A binder for this site on the proofreading thioesterase EntH from Citrobacter koseri faces a chemically mixed surface. Acidic and basic side chains lie among aliphatic and aromatic ones, spread over helices, loops and a short stretch of strand. Covering the nonpolar groups is generally favorable, but taking water away from their charged neighbors has a cost.

Target sequence: MIWKRHLTLDELNATSLNTMVAHLAIVYTRLGDDVLEAEMPVDARTHQPFGLLHGGASAALAETLGSMAGYLMTRDGQCVVGTELNATHHRAVSQGKVRGVCQPLHLGRQSQSWEIVIFDEQGRRCCTCRLGTAVMG

The starting design is an antibody Fv: VH: QVELVQSGAEVKKPGESLKISCKGSGYTFINPYSGWVRQAPGKGLEWMGEININIGKAEYSPSFQGQVTISADKSISTAYLQWSSLKASDTAMYYCARRFGFELAYRYWGQGTLVTVSS VL: DIALTQPASVSGSPGQSITISCTGTSSDFGSLIAVSWYQQHPGKAPKLMIYESSSRPSGVSNRFSGSKSGNTASLTISGLQAEDEADYYCSSVASKKYRRVFGGGTKLTVL

Predicted structure:
Amino acid sequence: MIWKRHLTLDELNATSLNTMVAHLAIVYTRLGDDVLEAEMPVDARTHQPFGLLHGGASAALAETLGSMAGYLMTRDGQCVVGTELNATHHRAVSQGKVRGVCQPLHLGRQSQSWEIVIFDEQGRRCCTCRLGTAVMG
Amino acid sequence: QVELVQSGAEVKKPGESLKISCKGSGYTFINPYSGWVRQAPGKGLEWMGEININIGKAEYSPSFQGQVTISADKSISTAYLQWSSLKASDTAMYYCARRFGFELAYRYWGQGTLVTVSS
Amino acid sequence: DIALTQPASVSGSPGQSITISCTGTSSDFGSLIAVSWYQQHPGKAPKLMIYESSSRPSGVSNRFSGSKSGNTASLTISGLQAEDEADYYCSSVASKKYRRVFGGGTKLTVL
Repeated sequence: MIWKRHLTLDELNATSLNTMVAHLAIVYTRLGDDVLEAEMPVDARTHQPFGLLHGGASAALAETLGSMAGYLMTRDGQCVVGTELNATHHRAVSQGKVRGVCQPLHLGRQSQSWEIVIFDEQGRRCCTCRLGTAVMG
Repeated sequence: QVELVQSGAEVKKPGESLKISCKGSGYTFINPYSGWVRQAPGKGLEWMGEININIGKAEYSPSFQGQVTISADKSISTAYLQWSSLKASDTAMYYCARRFGFELAYRYWGQGTLVTVSS
Repeated sequence: DIALTQPASVSGSPGQSITISCTGTSSDFGSLIAVSWYQQHPGKAPKLMIYESSSRPSGVSNRFSGSKSGNTASLTISGLQAEDEADYYCSSVASKKYRRVFGGGTKLTVL
């Protein structure tokens, strides 16, 4: 495992309570050796005005995953802040849920780069994201 | 360094109102949630509730819901704990505490404010 | 309701190791999460000794260690010293509702 912090999924999801993450119903579903995954519903909580998954909701899922993964790569007394997010939307989703898959691109002492790919229930790529983070502390 | 400085000790009578404060300072990145913890004389720690200083939204322990008001002034990084009508049973030490980053633990603690309520 | 149970007191001699337990109810907690331990000397504010069940803040002696299994967490203090005499509290966060709970506390006496 690449992670420097050893939290359970229940502990990860507890950090979301009373935040936008919980409001969007984002739930971490898997912490693997070099991957963090989460799901997000596609419904009134995440819809844009025409009933499609809001591109901003996809961006929020990506930011959430990348920031948490970045935190898991820090030591005691450190944290991360997002510095930039790029999102390319490939496919509309109108219902069900999406799954975000976060993996590292670069893990530096002062900065990190994460790839987040978002899939629909059929496994089709719907959004490709890159998150840069700065290590603070 | 992160520092939490609480208002001074209070001696009050039953029925009086009171508002105590906790001011945070420092350069370390810290979580905006400020918690309040009660310790009655000779007793243990009790979580009262928590407020996000930036938003002003408080969450309360069921035991304290409706018994106190937790509020904040983000412009001076300060959280408050307030009673509209004190009781003798409110006599206790009151601590504020803060989290760091994504941590759920209270890493930083104020020095405490002793509230004594007696007739 | 949610509760964490600790022994009221434990004691040990200088140089010994002791363990303080912290057990939660299974119905409201599932497993204990984000367990933290606080040391409190008389008249002082609590000090964080262990967070995330087993992590130690910078500046805390490696004589203090934490572990968790299911609904029970443990704080172990090795090589007891006179200054370890204090009250110790565990704390956890409920997994289904945001709610922090402290244990009743354990008075450690160093004989």

All structures and changes in binding described here come from computation, not experiment. Binder residues carry H: for the heavy chain or L: for the light chain, and residues without a prefix belong to the target. Numbering is sequential along each chain. Each step is compared with the working design, the best variant up to that point.

## Step 1: H:F100Q

The CDR-H3 mutation H:F100Q reduces predicted binding. It replaces an aromatic ring with a polar amide, but neither this variant nor the start can be placed reliably on the target, so no particular contact explains the result. H:Phe100 stays.

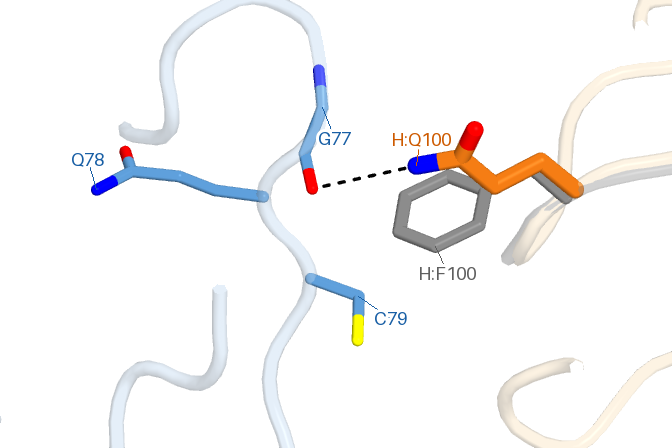
H:F100Q is shown with target Gly77, Gln78 and Cys79, with the old side chain in gray, the new one in orange and target residues in blue. Only one of the repeated predictions is pictured each time, with dashes for its possible hydrogen bonds; some don't hold up in repeat predictions, and the text doesn't count them.

## Step 2: H:E59M

H:E59M, in CDR-H2, underperforms the start in silico. A carboxylate gives way to a flexible, nonpolar thioether. The binding geometry remains uncertain, leaving the cause open, and the mutation is dropped.

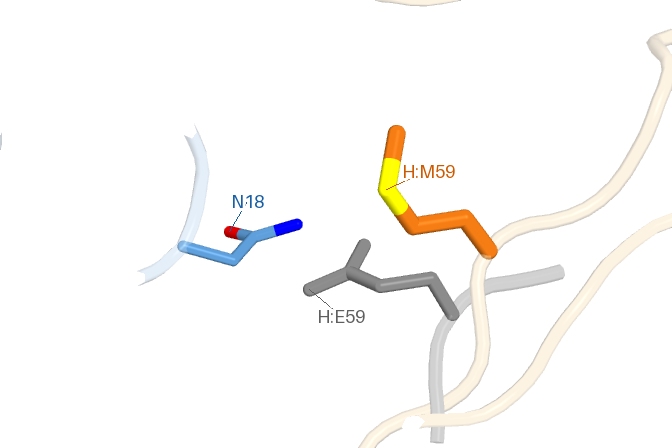
H:E59M is shown with target Asn18.

## Step 3: L:A34K

With L:A34K in CDR-L1, predicted binding is reduced. Lysine adds length and positive charge where there was only a methyl group, and without a dependable model of the complex these effects cannot be separated. The start remains the working design.

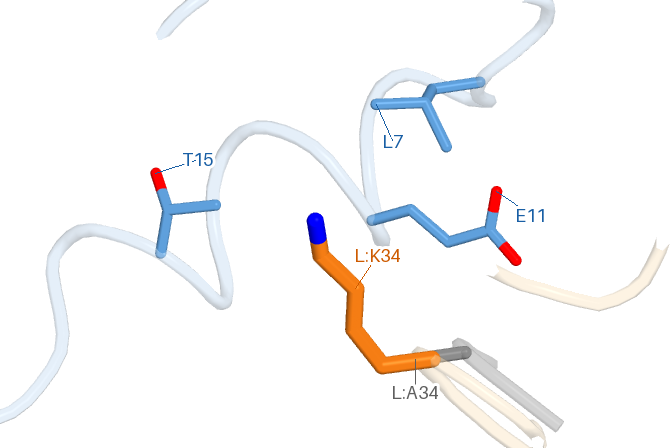
L:A34K is shown with target Leu7, Glu11 and Thr15.

## Step 4: H:F29L, H:F102Y and L:A34L

The variant combining H:F29L, H:F102Y and L:A34L outperforms the start in silico by a wide margin. All three mutations enter the working design.

The complex now has a defined geometry. In CDR-H3, H:Tyr102 lies against Ser67, Met68 and Tyr71. L:Leu34 rests on Glu11 and forms a backbone hydrogen bond with it, while H:Leu29 in CDR-H1 makes no persistent contact with the target. The tyrosine ring plausibly suits its methionine and aromatic neighbors, and leucine can cover the methylene groups of a glutamate. Because the mutations arrive together, none can be credited individually.

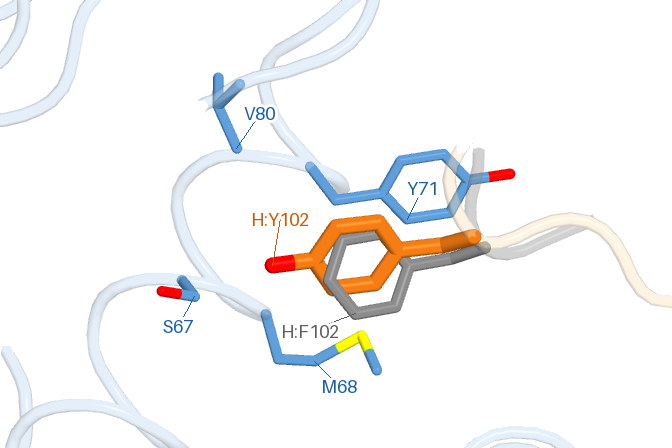
H:F102Y is shown with target Ser67, Met68, Tyr71 and Val80.

## Step 5: H:I30W, L:I33R and L:L34R

Together, H:I30W, L:I33R and L:L34R greatly reduce predicted binding and are discarded.

In the working design, H:Ile30 grazes Cys79, L:Ile33 lies across Asp10, Glu11 and Ala14, and L:Leu34 engages Glu11. The variant no longer docks in a reliable way. Arginine might seem a natural partner for an acidic helix, but these light-chain positions sit directly against it and may lack room for long, strongly hydrated side chains. The bulky tryptophan could also be responsible.

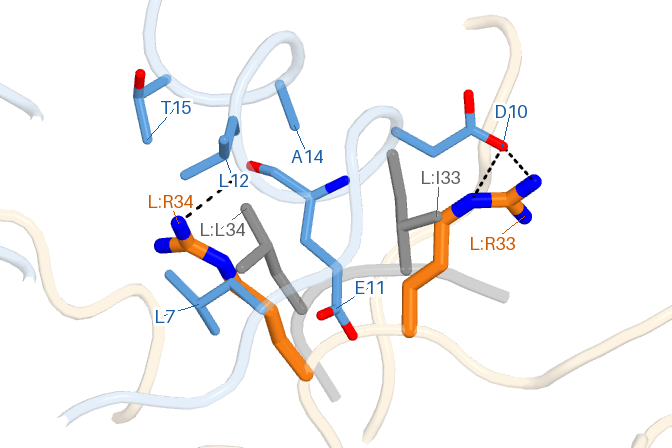
L:L34R and L:I33R are shown with target Leu7, Asp10, Glu11, Leu12, Ala14 and Thr15.

## Step 6: H:F100M, H:Y102F and L:L34A

The combination of H:F100M, H:Y102F and L:L34A underperforms in silico and is not kept.

Where H:Phe100 covers Gly77 and Gln78, methionine meets Gly77 and Cys79. H:Phe102 touches the same residues as the tyrosine. L:Ala34 keeps the backbone hydrogen bond to Glu11 but no longer packs against that residue, and neither does L:Ile33. The hydrogen bond from L:Tyr51 to Arg5 also disappears. New contacts from H:Gln1 and H:Leu104, and relief of a close approach between the acids H:Glu103 and Asp76, apparently do not compensate. Thinner coverage of Glu11 is one possible cause.

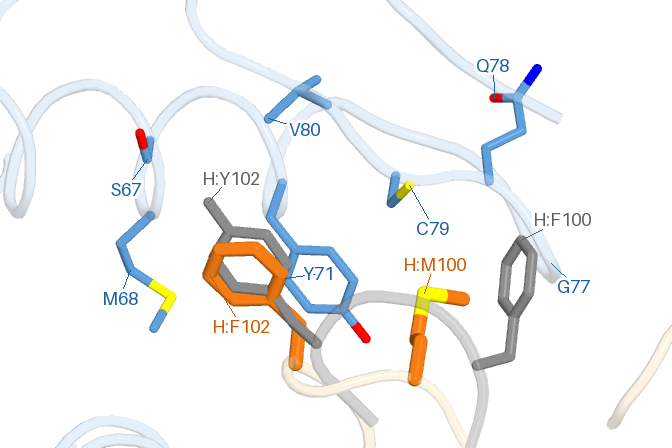
H:Y102F and H:F100M are shown with target Ser67, Met68, Tyr71, Gly77, Gln78, Cys79 and Val80.

## Step 7: H:F100S, L:L34R and L:R56N

When H:F100S, L:L34R and L:R56N are introduced, predicted binding is sharply reduced, and the working design stands.

The variant has no trustworthy placement on the target. Serine removes the ring that covers Gly77 and Gln78, arginine replaces the leucine against Glu11, and asparagine removes a positive charge in marginal contact with Asp76. Steps 3, 5 and 7 together suggest that a long cation is unsuitable at L:34, although only the lysine is tested alone.

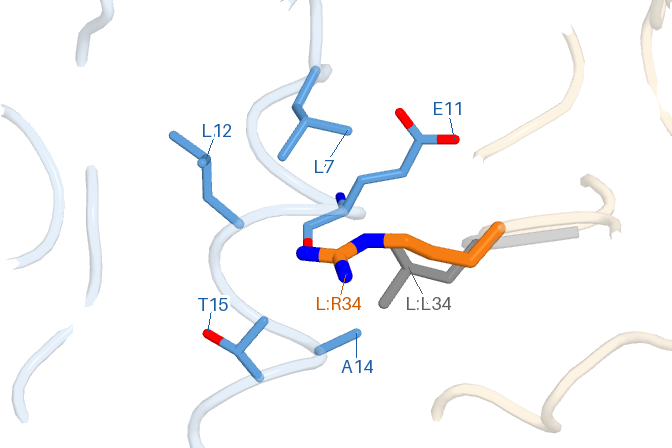
L:L34R is shown with target Leu7, Glu11, Leu12, Ala14 and Thr15.

## Step 8: L:L34F, L:S95A and L:Y98P

L:L34F, L:S95A and L:Y98P leave predicted binding essentially unchanged, so the set is not adopted.

L:Phe34 preserves the interactions with Glu11 and extends to Ala14 and Thr15. In CDR-L3, proline meets Leu17 as L:Tyr98 does, and neither residue at L:95 engages the target consistently. Elsewhere, H:Ile30 reaches Met136 and H:Glu103 forms a salt bridge with Arg5. However, L:Tyr51 loses its hydrogen bond to Arg5, and Glu11 loses its hydrogen bond with L:Ser53 and its salt bridge with L:Lys68. The gains and losses may roughly cancel.

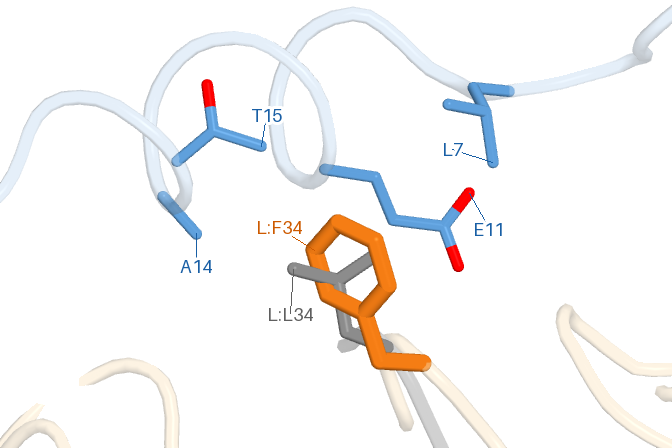
L:L34F is shown with target Leu7, Glu11, Ala14 and Thr15.

## Step 9: L:E52D

The CDR-L2 mutation L:E52D underperforms in silico, and glutamate is retained.

L:Glu52 forms a salt bridge with Arg5, hydrogen-bonds to Tyr71 and lies against Leu7 and Tyr71. Aspartate, with the same charge but one methylene fewer, keeps only the Leu7 contact. Interactions of L:Ile33, L:Leu34 and L:Lys68 with Glu11 are also lost, while the heavy chain gains contacts with Asn18, Ser67 and Met136. The likely lesson is that this carboxylate needs sufficient reach to meet its partners.

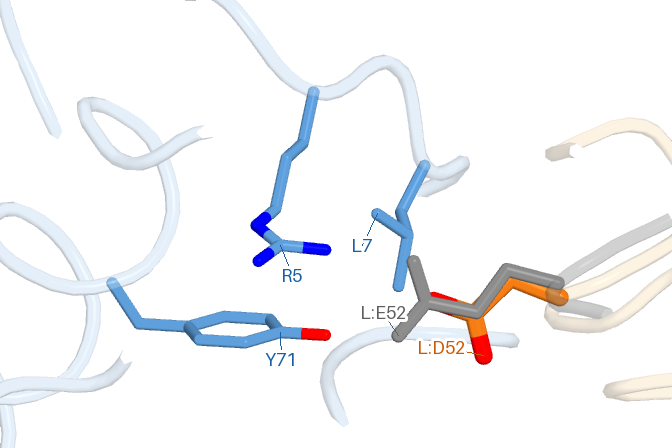
L:E52D is shown with target Arg5, Leu7 and Tyr71.

## Step 10: H:R107W

H:R107W, in CDR-H3, causes a large reduction in predicted binding and is rejected.

H:Arg107 forms a salt bridge with Asp76. Tryptophan cannot supply that charge, and the variant's position on the target becomes uncertain. This single mutation points to the ion pair as an anchor, although the rigid indole may also disturb the loop.

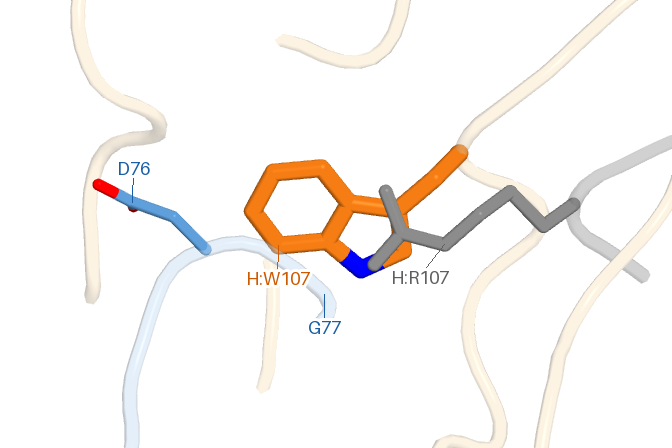
H:R107W is shown with target Asp76 and Gly77.

## Step 11: L:S31K, L:I33L and L:L34F

With L:S31K, L:I33L and L:L34F in CDR-L1, predicted binding is improved. This variant becomes the working design.

Whereas L:Ser31 has no lasting contact, lysine lies along Asp10 and forms a salt bridge with it. L:Leu33 stays on Asp10 and Glu11 but leaves Ala14. L:Phe34 spreads over Leu7, Glu11, Ala14 and Thr15, keeping the backbone hydrogen bond. H:Tyr102 gains a hydrogen bond to the Val80 backbone and H:Glu103 pairs with Arg5, while the bonds from L:Tyr51 to Arg5 and from L:Ser53 to Glu11 are lost.

Since L:Phe34 also appears in the neutral set of step 8, the lysine's ion pair is an attractive explanation, but no variant isolates it.

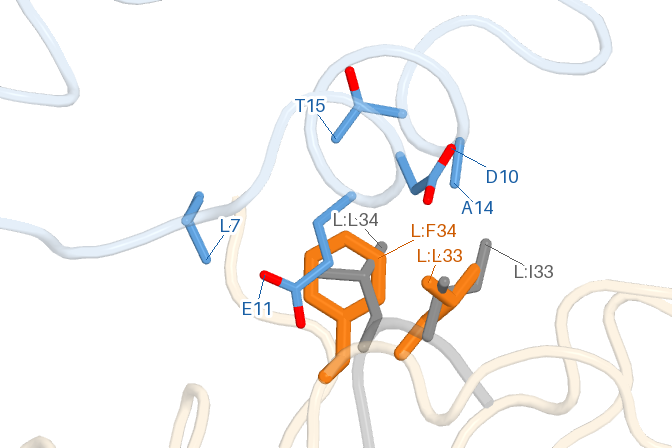
L:L34F and L:I33L are shown with target Leu7, Asp10, Glu11, Ala14 and Thr15.

## Step 12: L:Y51M

The framework mutation L:Y51M reduces predicted binding and is set aside.

L:Tyr51 sits against Asp76 and hydrogen-bonds to it. Methionine has no hydroxyl to donate and only brushes Arg5 and Asp76. L:Ser58 picks up a hydrogen bond to Asp76, but L:Glu52 loses its salt bridge with Arg5, H:Tyr102 its bond to Val80, and L:Tyr98 its contact with Ala14. The framework tyrosine may therefore both satisfy the carboxylate and help seat the wider interface.

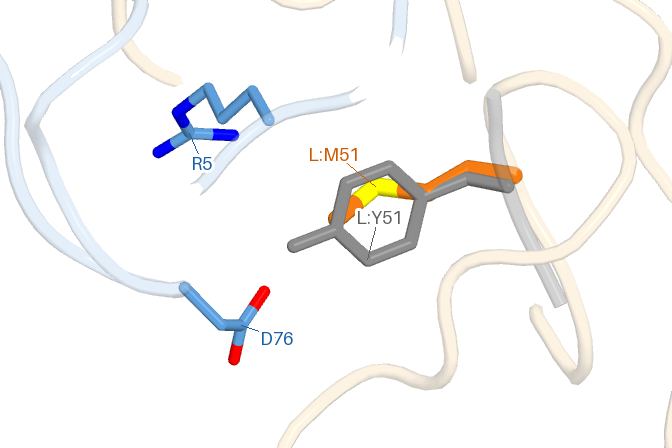
L:Y51M is shown with target Arg5 and Asp76.

## Step 13: H:Y102Q

H:Y102Q slightly outperforms the working design in silico and is carried forward.

Like the tyrosine, glutamine leans on Tyr71 and hydrogen-bonds to the Val80 backbone, so an aromatic ring appears unnecessary here. A flexible amide is a good general partner for a peptide backbone, but the matching contacts do not explain the small gain.

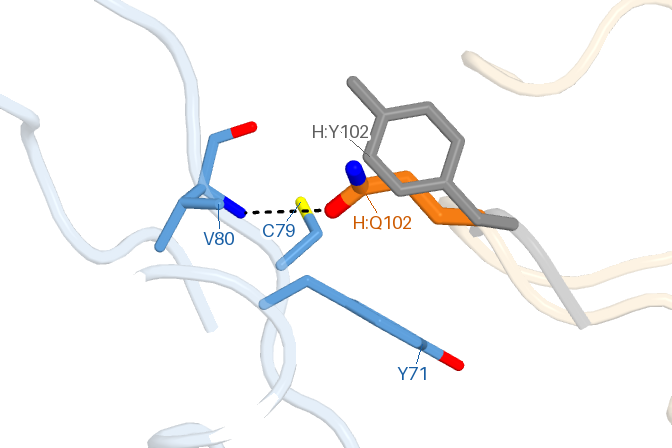
H:Y102Q is shown with target Tyr71, Cys79 and Val80.

## Step 14: H:Q102I

After H:Q102I, predicted binding is effectively unchanged, and glutamine stays.

Isoleucine gives up the hydrogen bond to Val80 but keeps the Tyr71 contact and adds Met68. H:Ile30 also settles against Cys79, and H:Glu103 against Tyr71. Added packing seems able to offset the lost polar interaction.

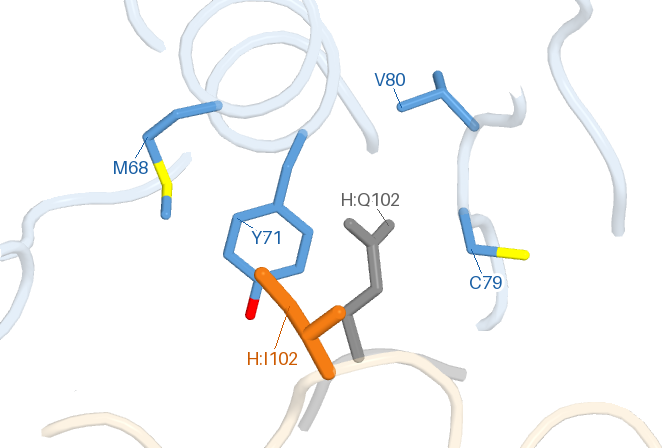
H:Q102I is shown with target Met68, Tyr71, Cys79 and Val80.

## Step 15: H:G101L

The CDR-H3 variant H:G101L underperforms severely in silico, so glycine is kept.

H:Gly101 only skims Cys79, and leucine finds no stable contact of its own. H:Ile30 gains contacts with Cys79 and Met136, and H:Gln102 with Val80, but L:Tyr98 lifts away from Ala14 and Leu17. These shifts do not readily account for so large an effect. Glycine may permit a loop conformation or a close approach that leucine prevents.

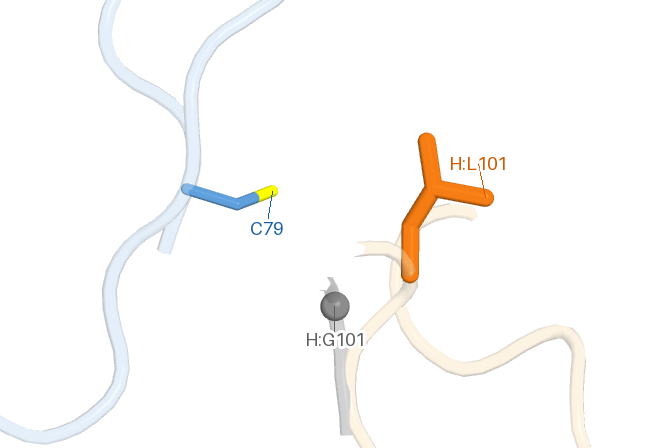
H:G101L is shown with target Cys79.

## Step 16: L:Y98P

L:Y98P, made on its own, slightly improves predicted binding and joins the working design.

The tyrosine touches Ala14 and Leu17, whereas proline retains only Leu17, so the benefit is not evident from the contacts. Proline restricts the backbone and may steady CDR-L3 while still offering the target leucine a small nonpolar surface.

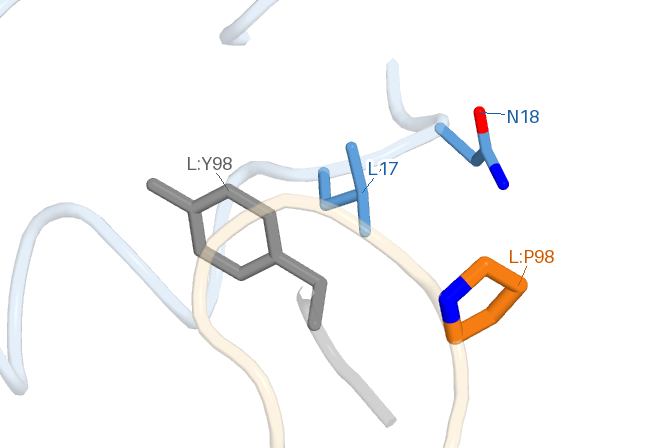
L:Y98P is shown with target Leu17 and Asn18, with the old binder superimposed on the new pose.

## The resulting design

The best variant in the series is that of step 16. It carries H:F29L, H:F102Q, L:S31K, L:I33L, L:A34F and L:Y98P relative to the start, which it far outperforms in silico, and its interface is predicted with confidence.

Final sequence: VH: QVELVQSGAEVKKPGESLKISCKGSGYTLINPYSGWVRQAPGKGLEWMGEININIGKAEYSPSFQGQVTISADKSISTAYLQWSSLKASDTAMYYCARRFGQELAYRYWGQGTLVTVSS VL: DIALTQPASVSGSPGQSITISCTGTSSDFGKLLFVSWYQQHPGKAPKLMIYESSSRPSGVSNRFSGSKSGNTASLTISGLQAEDEADYYCSSVASKKPRRVFGGGTKLTVL

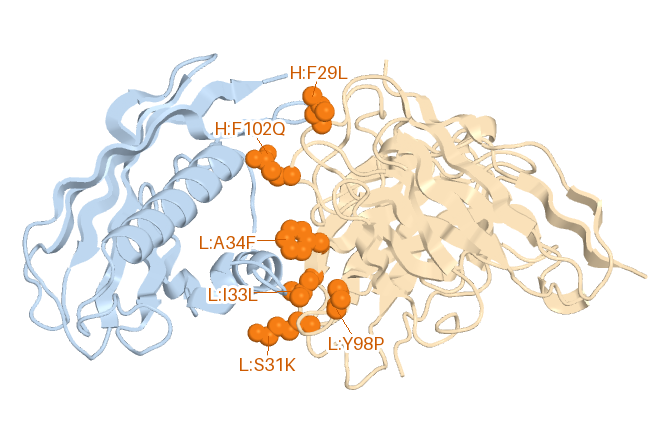
The whole final complex is shown with the target in pale blue, the binder in pale orange and the side chains that differ from the start as orange spheres.

The predictions favor a binder that meets the target's charges with partners of suitable reach. The clearest evidence, from single mutations, supports arginine at H:107 and tyrosine at L:51 for Asp76, and glutamate at L:52 for Arg5 and Tyr71. In the final model, L:Lys31 also pairs with Asp10, L:Lys68 with Glu11, and H:Glu103 with Arg5, although H:Glu103 remains close to the like charge of Asp76.

Directly against the helix bearing Asp10 and Glu11, the favored designs use nonpolar side chains: leucine or isoleucine at L:33 and phenylalanine or leucine at L:34. Proline at L:98 suffices to meet nearby Leu17. In CDR-H3, the predictions favor phenylalanine at H:100 over Gly77 and glycine at H:101. Position H:102 is more tolerant, with glutamine, isoleucine and tyrosine all contacting Tyr71 and differing little in predicted binding.

The same predictions argue against shortening L:Glu52, removing the polar partners of Asp76, putting a bulky residue at H:101 or a polar one at H:100, and placing a long cation at L:34 merely because the neighboring helix is acidic.